Biochemist: A helical tryptophan stands out at this site, with the nanobody's CDR3 resting against it. The target is an archaeal DUF3795 domain-containing protein: MAEAIAYCGLDCSKCDAFIATQTEDLERMEQIAERWTRELGAQFTAQDTVCGGCLSSRISGWCQRICLIRPCAEKRGVETCAHCSDYQCEKLERFLSDEPKAREYLEATKKSLLDTN

The starting nanobody, numbered sequentially rather than by an antibody scheme, is: QVQLAESGGGLVQAGGSLRLSCAASGRNPHGYAEGWFRQAPGKERDFVAGIFTWNDLTYYADSVKGRFTITRDNYKNTLYLQMDSLKPEDTAVYYCKGVKLLHPLSFGNIVWGQGTLVTVSS

Modelled complex:
Amino acid sequence: MAEAIAYCGLDCSKCDAFIATQTEDLERMEQIAERWTRELGAQFTAQDTVCGGCLSSRISGWCQRICLIRPCAEKRGVETCAHCSDYQCEKLERFLSDEPKAREYLEATKKSLLDTN
Amino acid sequence: QVQLAESGGGLVQAGGSLRLSCAASGRNPHGYAEGWFRQAPGKERDFVAGIFTWNDLTYYADSVKGRFTITRDNYKNTLYLQMDSLKPEDTAVYYCKGVKLLHPLSFGNIVWGQGTLVTVSS
């Protein structure tokens, strides 16, 4: 799959919901929804797993209900959180504390922006 | 690494109240969904109540709605379950659970406490 990097630096191409959507794998969507329901206790359906990636108009029920970063990035009109004047804000830093690859991506992006200025 | 420790279980008469606590240790447990599950003798572990720790959205099993309340003290990093109007059917070992929410594909760490017994006598 082509690389699909979220506003927060996550690689959507490694997300089970994104992959199941791209491959139209209905059985995998059901399995994802069952796991989400079992582990979280909230009810999820296979339709909640449909996701075209963080930058798309259709995101999973997981992303819709959980994420605070995407709504902020869209409202500000930034390409990624590395492009934001408030880069390393509290909500992003809380997320990135356990996401070293996403942090690496955003730091590399930030460095590239500063180097091309 | 997050570790969870439940407390507050015990014996209580039907109609009574009890408050369970779940203390989390570990630095900044960001992005967790937290909740309570219970396992009655001879039954599977069932969901009771949950909370998303970053937006405080709460949700409940139908069997406990209106009687149980989940809350979280973010300063103390402690999850609570207030149990009111207890019934003998609520007798179970109660477990707290934390689920790190990375990608929907990849739950990060899933952490359980060791459980606390609640017995509701008739």
């Amino acid at each position: 799959m082509a690389e699909a990097i979220a506003y927060c630096g996550l690689d959507c191409s490694k997300c089970d919901a994104f992959i199941a959507t791209q491959t139209e794998d209905l059985e995998r969507m059901e399995q994802i929804a069952e796991r989400w329901t079992r582990e979280l206790g909230a009810q999820f359906t296979a339709q909640d797993t449909v996701c075209g990636g963080c930058l798309s108009s259709r995101i999973s029920g997981w992303c819709q209900r959980i994420c605070l970063i995407r709504p902020c990035a869209e409202k500000r009109g930034v390409e990624t959180c590395a492009h934001c004047s408030d880069y390393q804000c509290e909500k992003l830093e809380r997320f990135l504390s356990d996401e070293p690859k996403a942090r690496e991506y955003l730091e590399a992006t930030k460095k590239s922006l500063l180097d091309t200025n | 690494q997050v570790q969870l420790a439940e407390s507050g279980g015990g014996l209580v008469q039907a109609g009574g109240s009890l408050r369970l606590s779940c203390a989390a240790s570990g630095r900044n447990p960001h992005g967790y969904a937290e909740g309570w599950f219970r396992q009655a003798p001879g039954k599977e572990r069932d969901f009771v109540a949950g909370i998303f720790t970053w937006n405080d959205l709460t949700y409940y099993a139908d069997s406990v709605k209106g009687r149980f309340t989940i809350t979280r003290d973010n300063y103390k990093n402690t999850l609570y379950l207030q149990m009111d109007s207890l019934k003998p059917e609520d007798t179970a070992v109660y477990y707290c659970k934390g689920v790190k929410l990375l990608h929907p594909l990849s739950f990060g760490n899933i952490v359980w406490g060791q459980g606390t017994l609640v017995t509701v006598s008739s």

How do they meet?

Structural biologist: That tryptophan is target W62, touched by binder L101 and P104. CDR2 lies against target L40 and I66, while binder K97 and K100 pair with target E39 and D98. All structures and outcomes here are computed, and none has been measured.

Biochemist: Is P104G, in CDR3, a predicted improvement or a regression?

Structural biologist: Neither; it performs on par, so we keep the starting design. Glycine gives up proline's contact with target W62 and only grazes L10, C15 and D16, while binder Y59 leaves target G41. The proline seems dispensable.

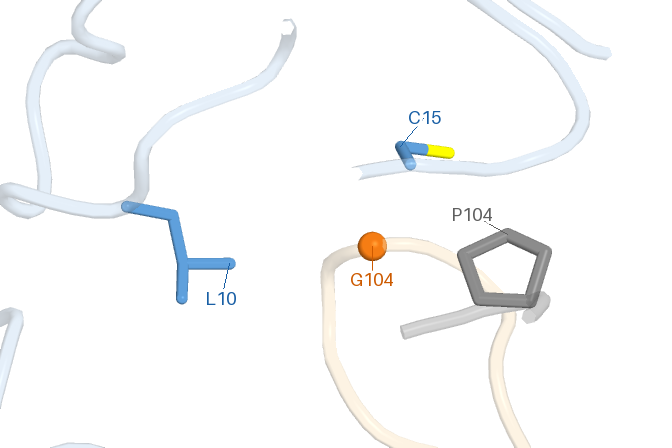
P104G near target L10 and C15, with the old binder overlaid on the new pose, the old residue gray, the new orange and the target blue. The close-ups each come from a single predicted structure, whose polar contacts are dashed; the text follows the consensus of the predictions, so the two can differ.

Biochemist: Is Y59R/K100F predicted to strengthen or weaken binding?

Structural biologist: To weaken it greatly, leaving no reliable pose. In CDR2, Y59 lies along target L40, G41 and A42 and hydrogen-bonds to the L40 backbone; in CDR3, K100 pairs with target D98. Losing either could be responsible.

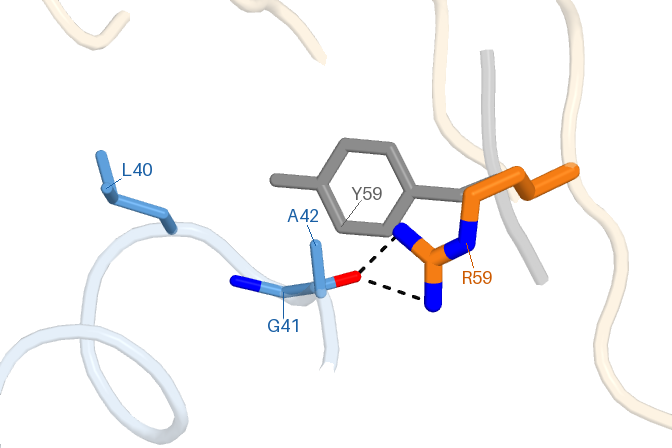
Y59R beside target L40, G41 and A42.

Biochemist: Is predicted binding preserved, improved or reduced following W54Y/L101G?

Structural biologist: Sharply reduced, again without a dependable pose. Binder W54 covers target I66, and binder L101 meets target W62. Shrinking both probably removes hydrophobic support, though I cannot divide the blame.

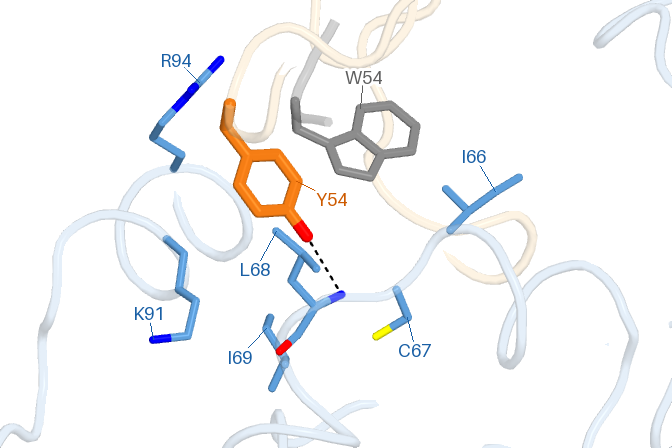
W54Y among target I66, L68 and R94.

Biochemist: Would K100R be an improvement or a regression?

Structural biologist: Neither; it is modelled on par, and lysine stays. Arginine keeps the salt bridge to target D98, though not the packing, so the charge may suffice here.

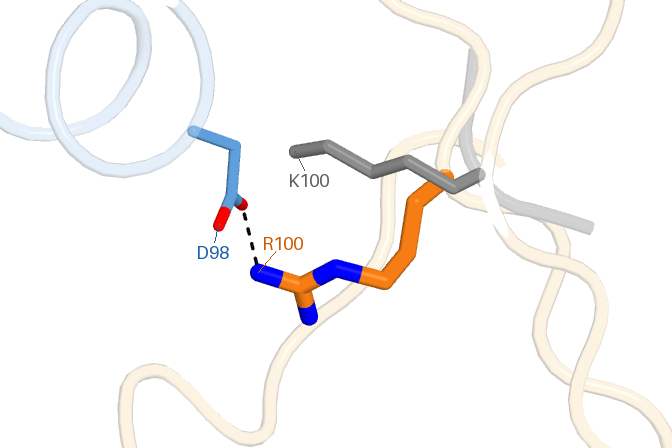
K100R opposite target D98.

Biochemist: Should P104G/F107L strengthen or weaken binding?

Structural biologist: It is predicted to strengthen it, and this mutant becomes the current lead. In CDR3, L107 keeps the ring's contacts with target R35, W36 and E39 and adds a hydrogen bond from its backbone to R35. Binder G104 leaves target W62. Since P104G alone is neutral, the gain presumably comes from leucine or the pairing.

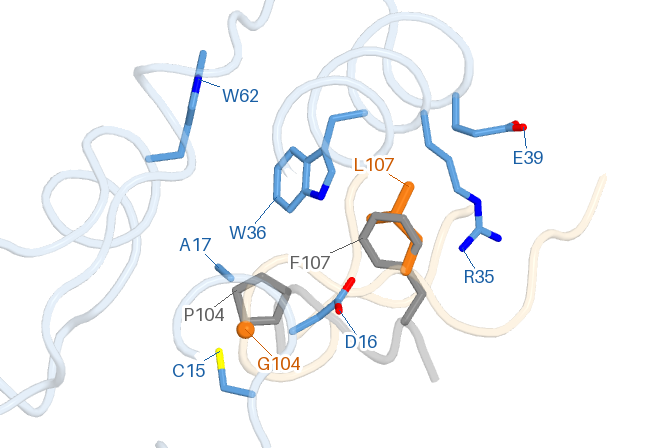
P104G/F107L with target R35, W36, E39 and W62.

Biochemist: On this background, does K100R preserve, improve or reduce binding?

Structural biologist: It reduces predicted binding. The salt bridge to target D98 survives, but the packing goes, as does a hydrogen bond from binder N55 to the target R65 backbone. That distant loss may explain why a previously neutral swap now costs something.

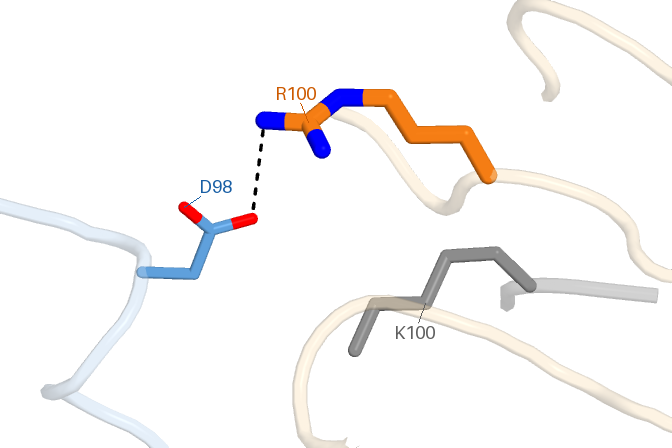
K100R beside target D98.

Biochemist: Is W54I an improvement or a regression over the current lead?

Structural biologist: Neither; the prediction is level, and tryptophan stays. It now touches target I66, L68 and F95, whereas isoleucine reaches only F95. The ring's wider coverage apparently adds little.

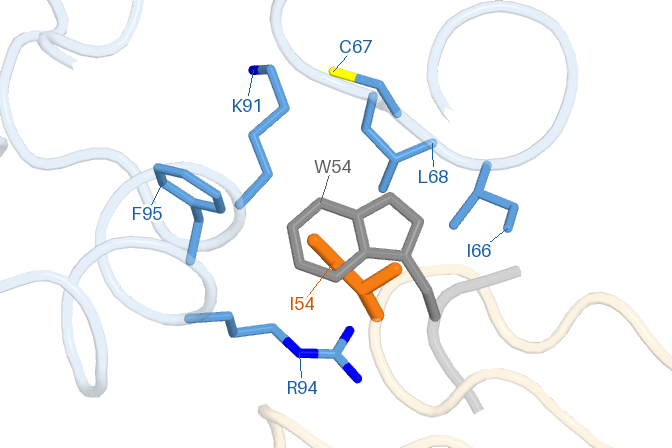
W54I among target I66, L68 and F95.

Biochemist: Is G104S expected to strengthen or weaken binding?

Structural biologist: To weaken it. Serine, like glycine, hardly meets the target. Elsewhere, binder F52 leaves target L40, binder L107 leaves target W36, and binder N55 loses its hydrogen bond. Perhaps glycine permits a loop shape that serine disfavors.

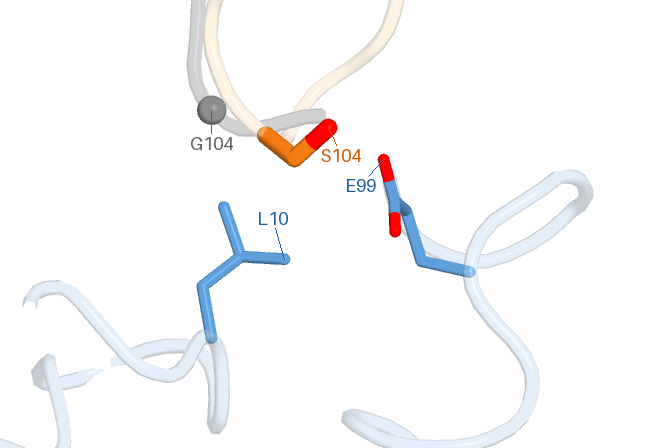
G104S near target L10 and E99, with the old binder overlaid on the new pose.

Biochemist: Is binding preserved, improved or reduced with N55L in CDR2?

Structural biologist: Greatly reduced, in the prediction. Leucine cannot replace asparagine's hydrogen bond to the target R65 backbone and merely brushes R65 and I66. Binder F52 and W54 also lose target L40 and F95, respectively. That polar link may position the loop.

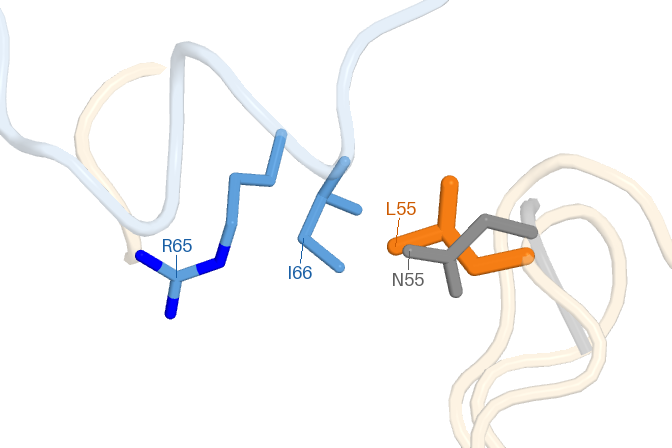
N55L near target R65 and I66, with the old binder overlaid on the new pose.

Biochemist: Is W54E/L105G/L107F an improvement or a regression?

Structural biologist: A predicted improvement, and it becomes the current lead. Binder E54 trades hydrophobic contacts for a salt bridge with target R94. In CDR3, G105 sheds leucine's broad packing, including target I32, W36 and W62, but keeps its backbone hydrogen bond to W36. Binder F107 loses the hydrogen bond to target R35 but additionally reaches L40 and W62. Glycine may make room for the ring, though no swap can be credited alone.

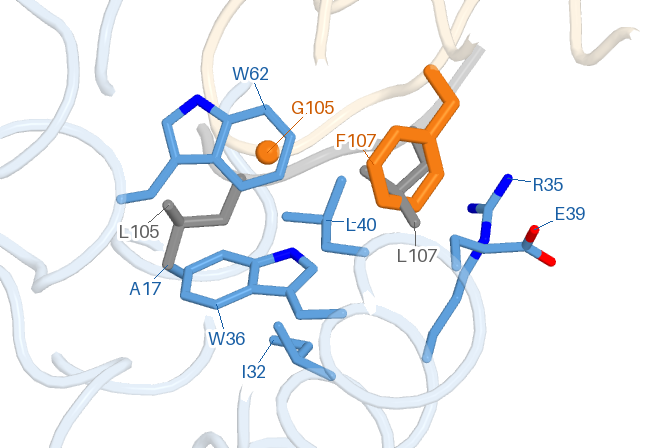
L105G/L107F with target R35, W36, L40 and W62.

Biochemist: Would N55T strengthen or weaken binding?

Structural biologist: It is predicted to strengthen it, and we carry it forward. Threonine keeps the hydrogen bond to the target R65 backbone and the contact with L68, while adding packing against R65 and I66. Having both a hydroxyl and a methyl plausibly suits this partly polar patch.

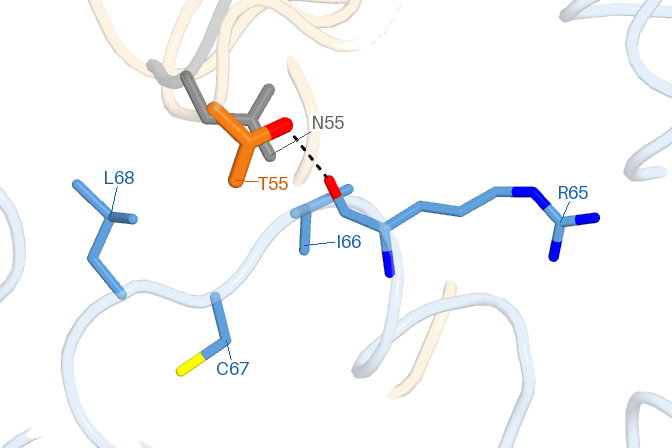
N55T beside target R65, I66 and L68.

Biochemist: Does L101F preserve, improve or reduce modelled binding?

Structural biologist: It reduces it. Leucine touches target L40, W62 and I66 together, whereas phenylalanine loses L40. A branched side chain may fit this junction better than a flat ring.

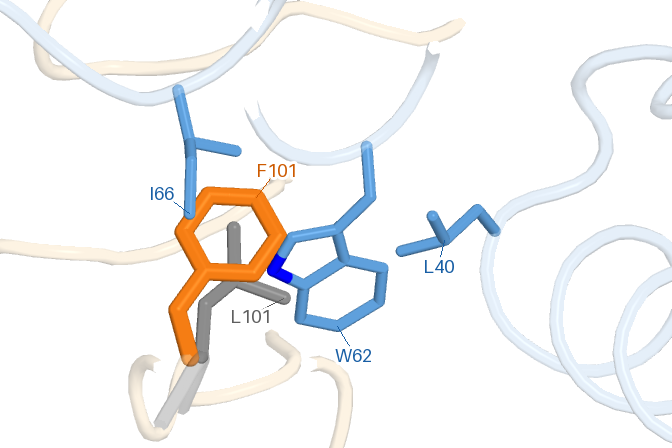
L101F among target L40, W62 and I66.

Biochemist: Is T55R/L57N/F107V an improvement or a regression?

Structural biologist: A large predicted regression. Arginine retains threonine's packing but hydrogen-bonds to the target backbone at Q64 and C67 instead of R65. In CDR2, N57 loses leucine's contact with target R65, while binder V107 loses target R35, W36 and L40. Lost packing is a likely cause, but the swaps are not separated.

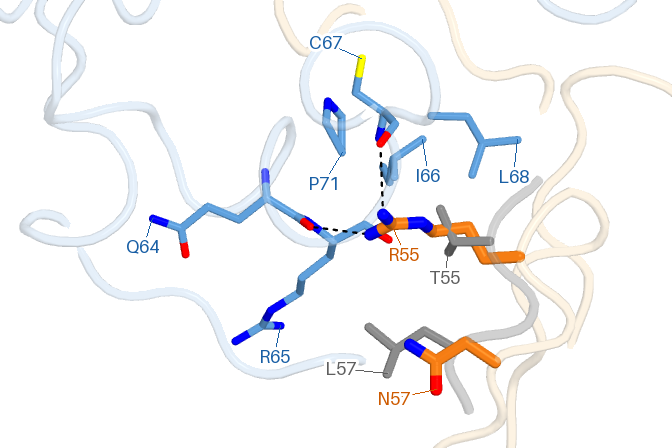
T55R/L57N near target Q64, R65, C67 and L68.

Biochemist: Is H103Q, in CDR3, predicted to strengthen or weaken binding?

Structural biologist: Neither; it stays about the same, and we keep histidine. Both rest against target L10. A hydrogen bond to target E99 gives way to one with the D11 backbone, possibly an even trade.

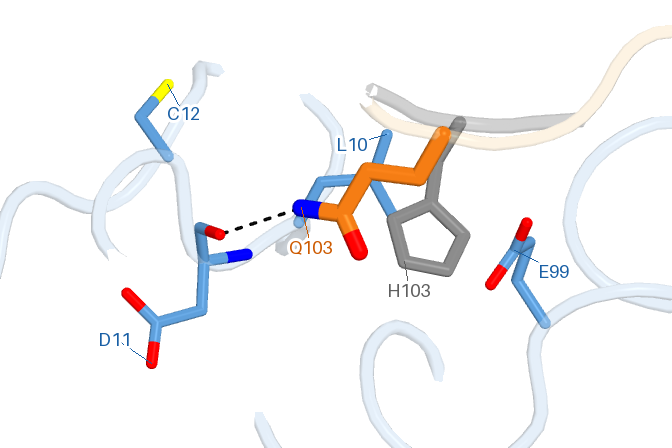
H103Q with target L10, D11 and E99.

Biochemist: Is binding preserved, improved or reduced following A33F in CDR1?

Structural biologist: Preserved, as computed, so the current lead stands. Phenylalanine settles against target L40, which alanine only skims, but binder Y59 loses its packing on target L40 and G41. The gain and loss may cancel.

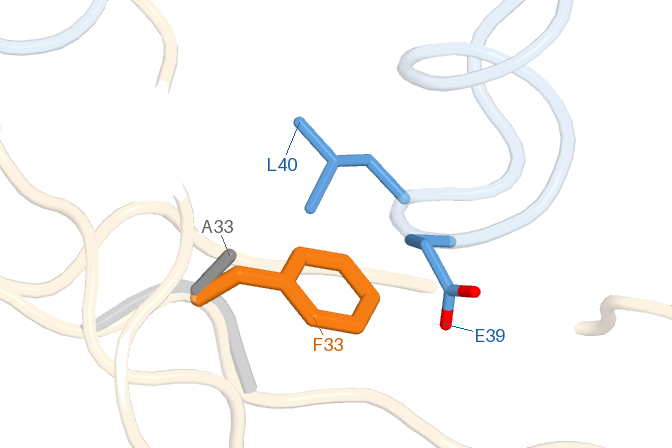
A33F beside target E39 and L40.

Biochemist: Is G105F/S106I an improvement or a regression?

Structural biologist: A predicted regression. Binder F105 gains packing on target C15, A17, W36, S60 and W62 but loses the backbone hydrogen bond to W36. Binder S106 grazes target W62, while isoleucine finds no lasting partner. The lost bond or reduced loop flexibility may outweigh the added surface.

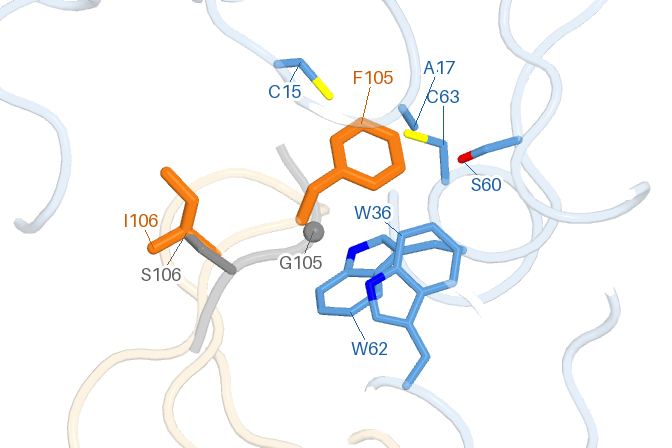
G105F/S106I among target C15, A17, W36 and W62.

Biochemist: Which design comes out best?

Structural biologist: W54E/N55T/P104G/L105G, with F107 restored, is predicted to bind far better than the start: QVQLAESGGGLVQAGGSLRLSCAASGRNPHGYAEGWFRQAPGKERDFVAGIFTETDLTYYADSVKGRFTITRDNYKNTLYLQMDSLKPEDTAVYYCKGVKLLHGGSFGNIVWGQGTLVTVSS

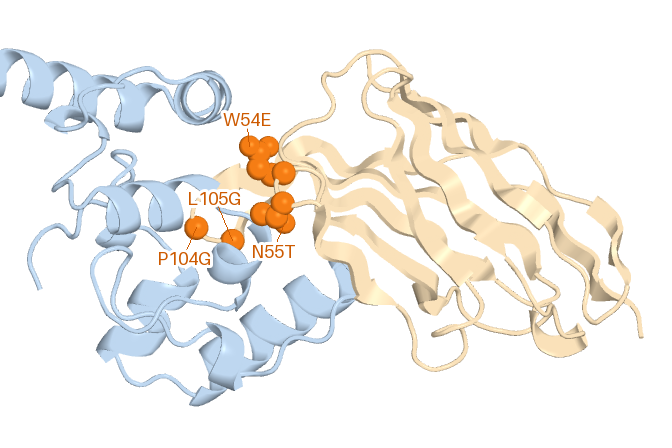
The final complex, with the target pale blue, the binder pale orange and side chains that differ from the start as orange spheres.

Biochemist: What does this target want from a binder?

Structural biologist: The predictions favor hydrophobic coverage of target W36, L40, W62 and I66, supplied by binder F52, L101 and F107. Leucine suits position 101, while 107 takes leucine or phenylalanine, apparently depending on its neighbors. The best CDR3 has glycines at 104 and 105, with a backbone hydrogen bond to target W36.

Around that core, they favor a small hydrogen-bonding side chain at binder 55, threonine best among those tried, facing the target R65 backbone. Binder L57 rests on target R65, and binder Y59 bonds to the target L40 backbone. Complementary charges complete the interface: binder E54, K97 and K100 meet target R94, E39 and D98, respectively.

They argue against leucine at binder 55, phenylalanine at 101 and serine at 104, and against bulking up 105 and 106 together. Arginine at 100 offers no gain, and combined swaps that remove Y59, L101 or L57 fare badly. Extra contact appears to help most when the existing hydrogen bonds and packing survive.